User: The target is holo-[acyl-carrier-protein] synthase from Spiroplasma: MSKIGIDIVQIDRIKLEEKYVAQILHPDEYQFFEALTLVEAKKQFLAGRWAAKEAIFKVIDLNIAPKSISIGYKDNKPVVLTDNLSHIEISISHEKDYAVSVALNLVN

The starting nanobody, numbered sequentially rather than by an antibody scheme, is: QVQLVESGGGLVQPGGSLRLSCAASGFTFSDYYMTWVRQAPGKGPEWIADISSDGSRYRDDSTKGRFTISRDNAKNTLYLQMTSLKPEDTALYYCTAIKPLEGNYFYFKYYRGPGTQVTVSS

Expert: All structures and binding outcomes here are computed, not measured.

User: Can the Y33N, Y107L variant out-bind the starting design?

Expert: No, it is predicted to fall short. Binder Y107 lies against target K77 and P78, whereas leucine only grazes target Y73 and N76. Binder N33 keeps target A35 but loses E34. Both substitutions remove an aromatic ring, and either could be responsible.

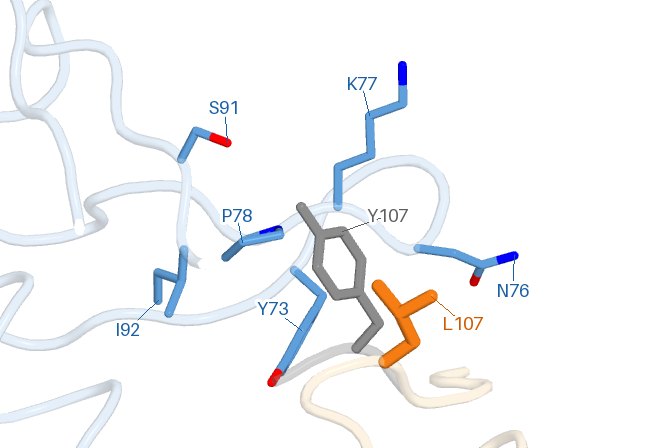
Y107L near target K77 and P78, with the old side chain gray, the new one orange and target residues blue. Here and below, any dashes link polar atoms that lie close in one sampled model; only those that persist from model to model count as bonds in the text.

User: Does R59G enhance binding?

Expert: No, it reduces predicted binding. Binder R59 rests against target E34, and glycine makes no lasting contact. Losing a positive side chain beside an acidic one may explain the drop.

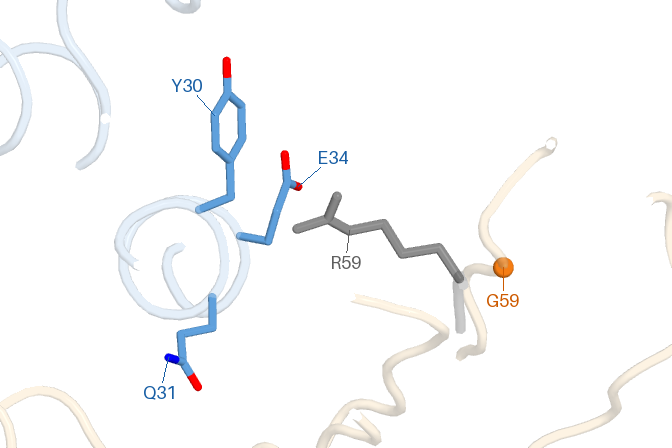
R59G beside target Y30, Q31 and E34.

User: Would T96I with Y110V bind better or worse?

Expert: Far worse, by prediction. Binder T96 hydrogen-bonds to target Q31, and binder Y110 sits against target F32 and Y73. The substitutions remove the threonine hydroxyl and the tyrosine ring, but the variant cannot be placed reliably, so its contacts are unknown.

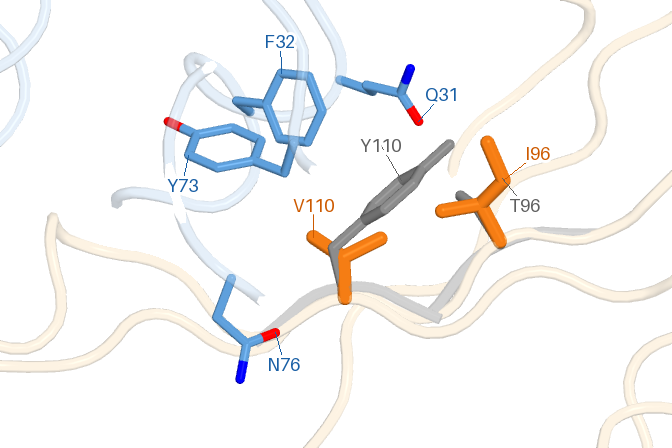
T96I and Y110V overlaid on the earlier design's pose, near target Q31, F32 and Y73.

User: If F106Q were made, would binding suffer?

Expert: No, it is expected to hold steady. Glutamine gives up the ring's contacts with target F45, G48 and S93, keeps I92 and H94, and adds a hydrogen bond to the target Q44 backbone. That bond may offset the lost packing. The starting design remains the parent sequence.

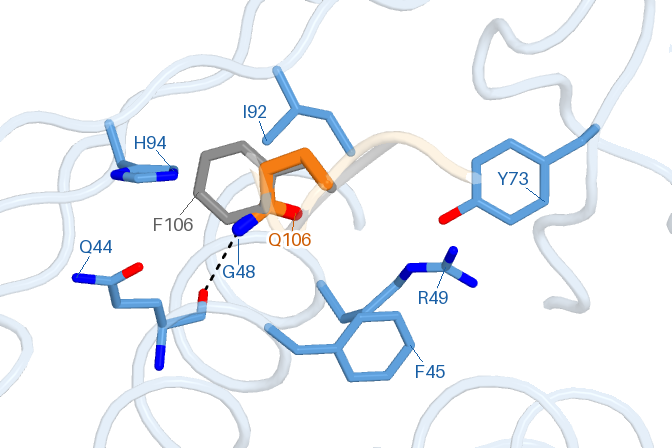
F106Q among target Q44, F45, I92 and H94.

User: Can F106Q combined with D50L out-bind the parent sequence?

Expert: Yes, the predictions say it can, and both substitutions carry forward. Binder D50 only brushes target E34, while leucine settles against target Q31. Binder Q106 again bonds to the target Q44 backbone. Since F106Q alone ties, D50L probably supplies the gain, perhaps by replacing a negative charge near target E34 with nonpolar surface.

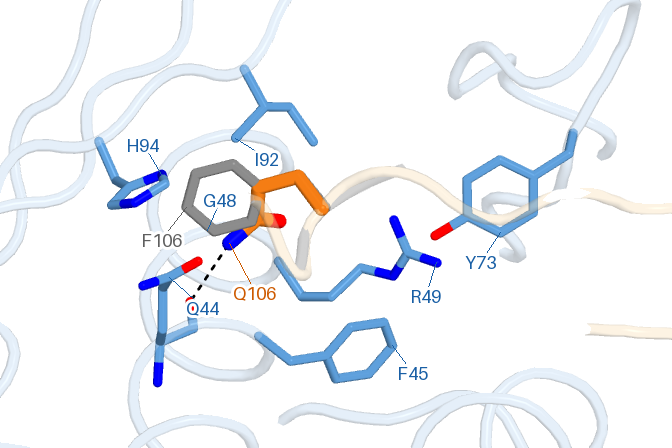
F106Q in the double variant, near target Q44, Y73 and I92.

User: Does I98D with G103N enhance binding?

Expert: No, predicted binding drops sharply, and no trustworthy bound arrangement emerges. In the parent sequence, I98 touches target F32 and A35, and the G103 backbone hydrogen-bonds to target H94. A charge may be unwelcome on that nonpolar patch, or the loop may need glycine's flexibility. This step cannot separate the two.

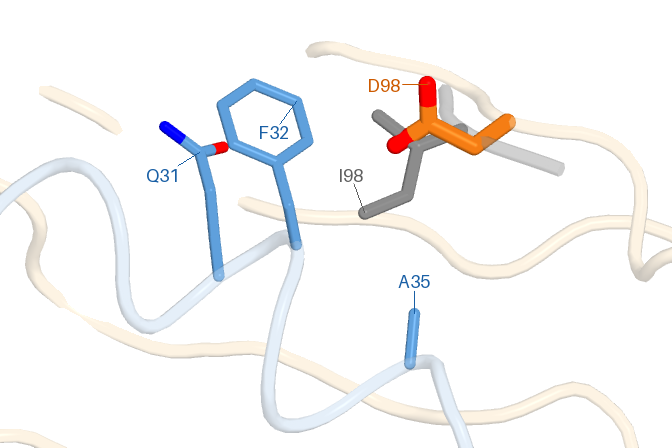
I98D overlaid on the earlier design's pose, near target Q31, F32 and A35.

User: Would T96L alone bind better or worse than the parent sequence?

Expert: Far worse, as modelled. Both threonine and leucine only skim target Q31 here, so the contacts do not explain it. Together with the step containing T96I, it suggests that this position prefers something small or polar.

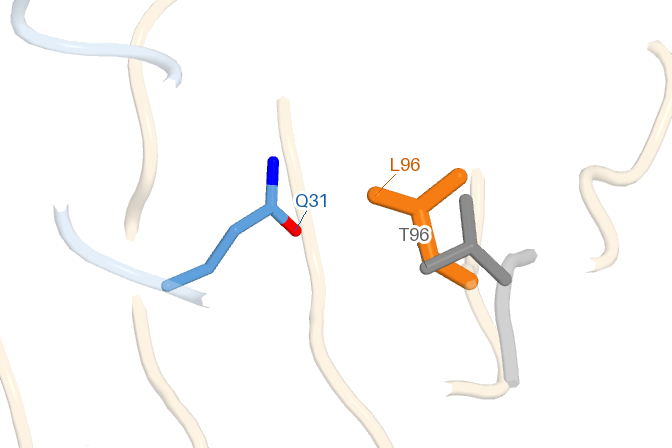
T96L beside target Q31.

User: Would binding suffer with Y33H?

Expert: No, it is predicted to improve, and H33 joins the parent sequence. Histidine keeps tyrosine's contact with target A35 and adds a hydrogen bond to that residue's backbone. This plausibly outweighs the contact lost between binder L50 and target Q31.

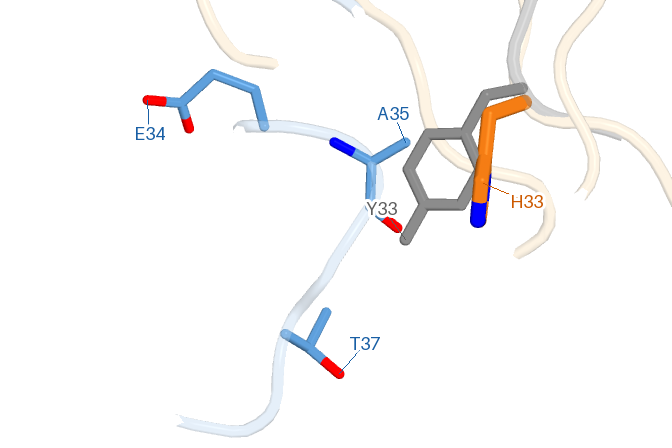
Y33H near target E34, A35 and T37.

User: Can L50H with K109R out-bind the parent sequence?

Expert: No, it falls far short in the predictions. Binder L50 now lies against target E34 and A35, and histidine keeps only E34. Lysine and arginine at binder position 109 both scarcely reach target N76. Two hydrogen bonds also disappear, from the binder W47 backbone to the target P27 backbone and from binder Y110 to target Q31. The disturbance seems to spread, though neither substitution is isolated.

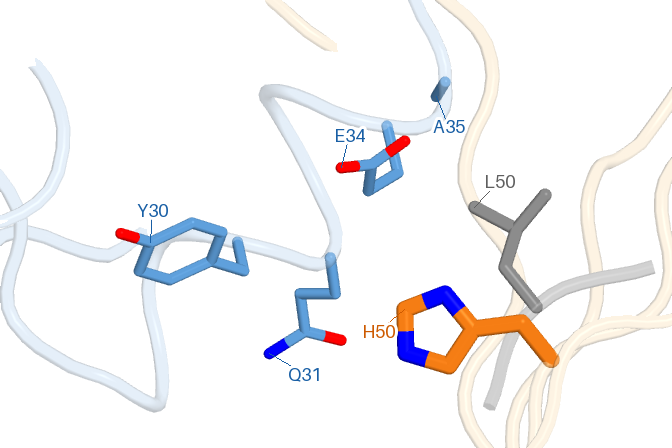
L50H near target Y30, Q31, E34 and A35.

User: Does I98V with Y105I enhance binding?

Expert: Yes, it enhances computed binding, and both are kept. Binder V98 retains target F32 but releases Q31. Binder I105 keeps target L36 and Q44 and trades A41 for F45 and H94. New hydrogen bonds join binder Q106 to target H94, and the binder F108 backbone to the target N76 backbone. The smaller side chains may let the CDR3 loop seat more closely, but the credit belongs to the pair.

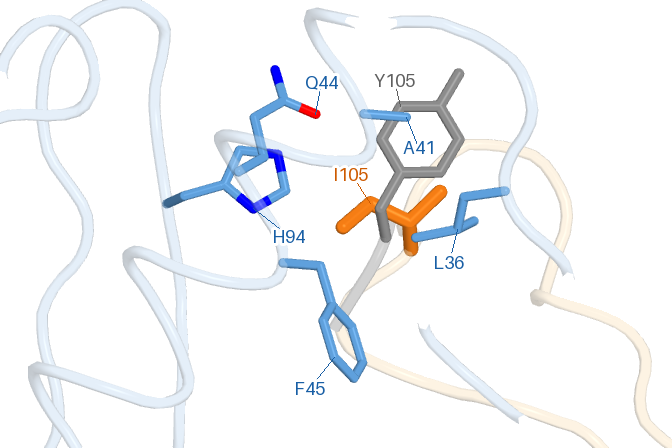
Y105I among target L36, A41, Q44, F45 and H94.

User: Would I105S with Q106F bind better or worse?

Expert: Worse than the parent sequence, by prediction. Serine hydrogen-bonds to target Q44 and the A41 backbone but loses isoleucine's contacts with target L36 and H94. Phenylalanine packs more broadly but cannot make glutamine's side-chain bonds, and the backbone bond from binder F108 to target N76 goes too. The new polar contacts apparently fail to repay these losses.

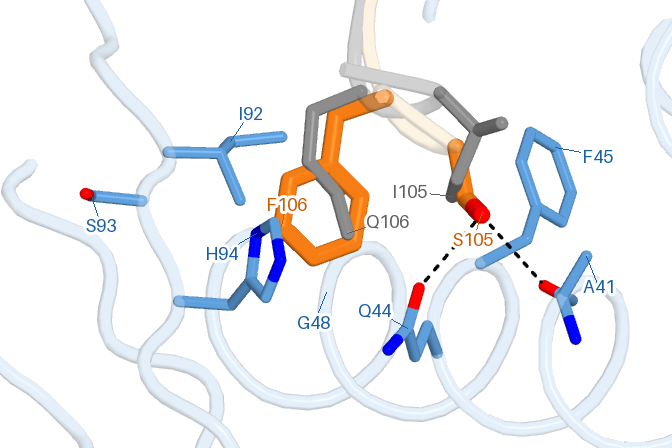
I105S and Q106F near target A41, Q44, F45 and H94.

User: If F108Y were made, would binding suffer?

Expert: No, modelled binding holds steady, and the parent sequence keeps F108. Either ring contacts target F32, F45 and Y73. Tyrosine gains a hydrogen bond to the target F32 backbone but loses touch with target L36, which looks like an even trade.

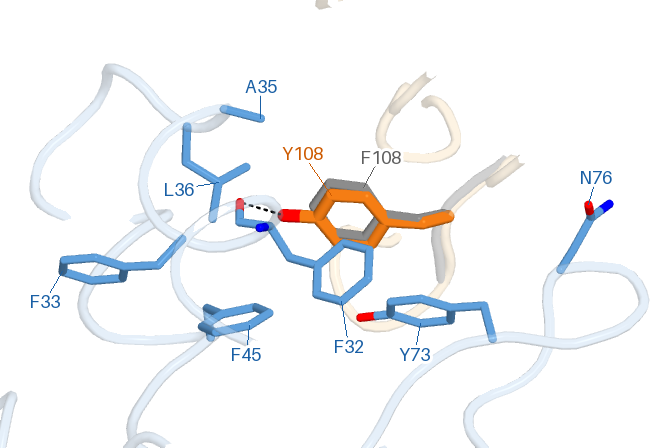
F108Y among target F32, L36, F45 and Y73.

User: Can Y107T out-bind the parent sequence?

Expert: No, it is expected to fall short. Tyrosine's packing against target K77 and P78 gives way to glancing contacts, and binder F108 loses its backbone bond to target N76. As the step containing Y107L also suggests, a broad ring probably covers the lysine chain and proline better than a shorter, branched side chain.

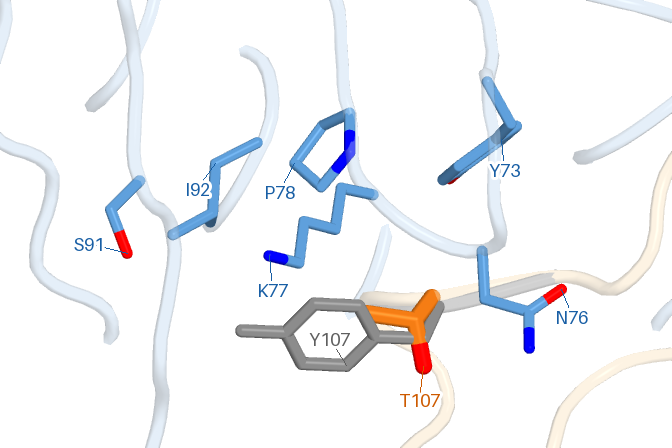
Y107T near target Y73, N76, K77 and P78.

User: Does Y107F with Y110H enhance binding?

Expert: No, it greatly reduces predicted binding. Binder F107 preserves the contacts with target K77 and P78. Binder H110 still hydrogen-bonds to target Q31 and touches F32, but loses tyrosine's packing against Q31 and Y73. That points toward the smaller ring at 110, although Y107F cannot be cleared.

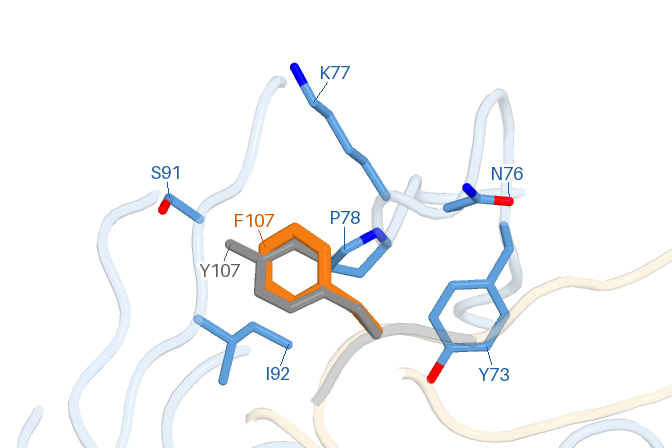
Y107F beside target K77 and P78.

User: Would Q106M bind better or worse than the parent sequence?

Expert: Worse, as computed. Methionine still reaches target I92 and H94, and its backbone bonds to target Y73, but glutamine's hydrogen bonds to target H94 and the Q44 backbone vanish. Binder I105 also loses target H94, and binder F108 its bond to target N76. Glutamine's amide seems to help hold this version of the loop in place.

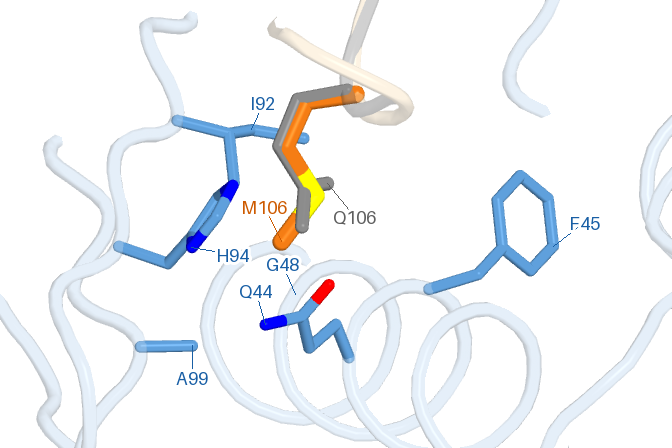
Q106M among target Q44, G48, I92 and H94.

User: Would binding suffer with L50D and Y110F?

Expert: Yes, it is predicted to suffer. Binder F110 stays against target F32 and Y73 but, lacking the hydroxyl, loses the bond to target Q31. Aspartate swaps leucine's packing against target E34 and A35 for a faint touch on E34, and binder W47 loses target P27, Y30 and E34. Charge repulsion and the missing hydroxyl could both contribute.

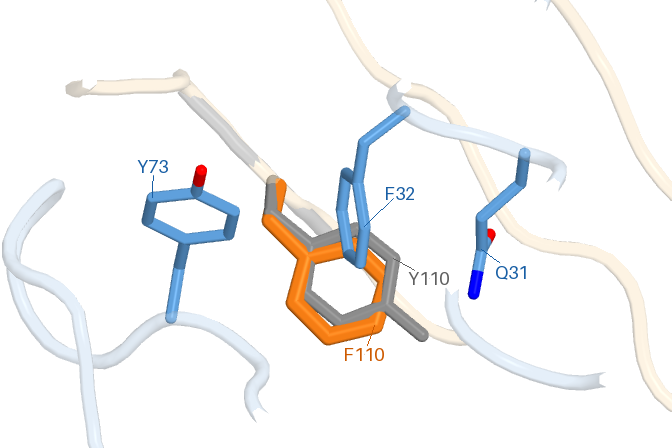
Y110F near target Q31, F32 and Y73.

User: Which design comes out best overall?

Expert: The one carrying Y33H, D50L, I98V, Y105I and F106Q, which has a confidently modelled interface and is predicted to bind far better than the start: QVQLVESGGGLVQPGGSLRLSCAASGFTFSDYHMTWVRQAPGKGPEWIALISSDGSRYRDDSTKGRFTISRDNAKNTLYLQMTSLKPEDTALYYCTAVKPLEGNIQYFKYYRGPGTQVTVSS

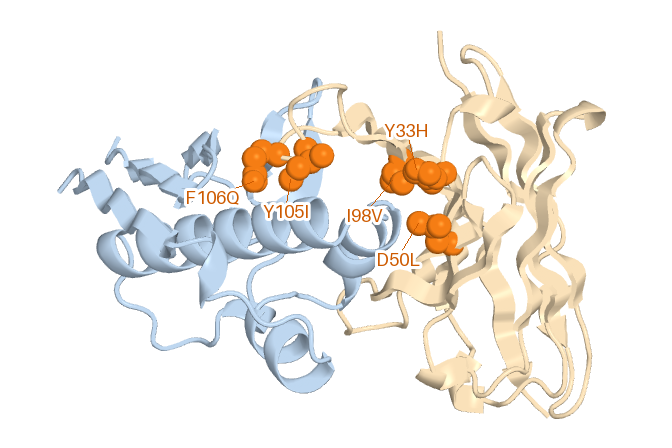
The final complex, with the target pale blue, the binder pale orange and side chains that differ from the start as orange spheres.

User: What does this target want from a binder?

Expert: The predictions favor an interface carried mainly by CDR3. Nonpolar binder V98 and I105 and aromatic F108 and Y110 cover target F32, L36, F45 and Y73. Binder position 108 accepts phenylalanine or tyrosine, while 110 seems to prefer tyrosine, which also bonds to target Q31. A ring is favored at binder 107, against target K77 and P78, and glutamine at 106, bonding to target Q44 and H94. Outside that loop, they favor binder H33 for the target A35 backbone and binder L50 beside target E34 and A35.

They disfavor leucine at binder 96, glycine at 59, threonine at 107 and methionine at 106. Aspartate at 50 or 98, histidine at 50, serine at 105 and smaller side chains at 110 also look unfavorable, though that evidence comes only from paired substitutions.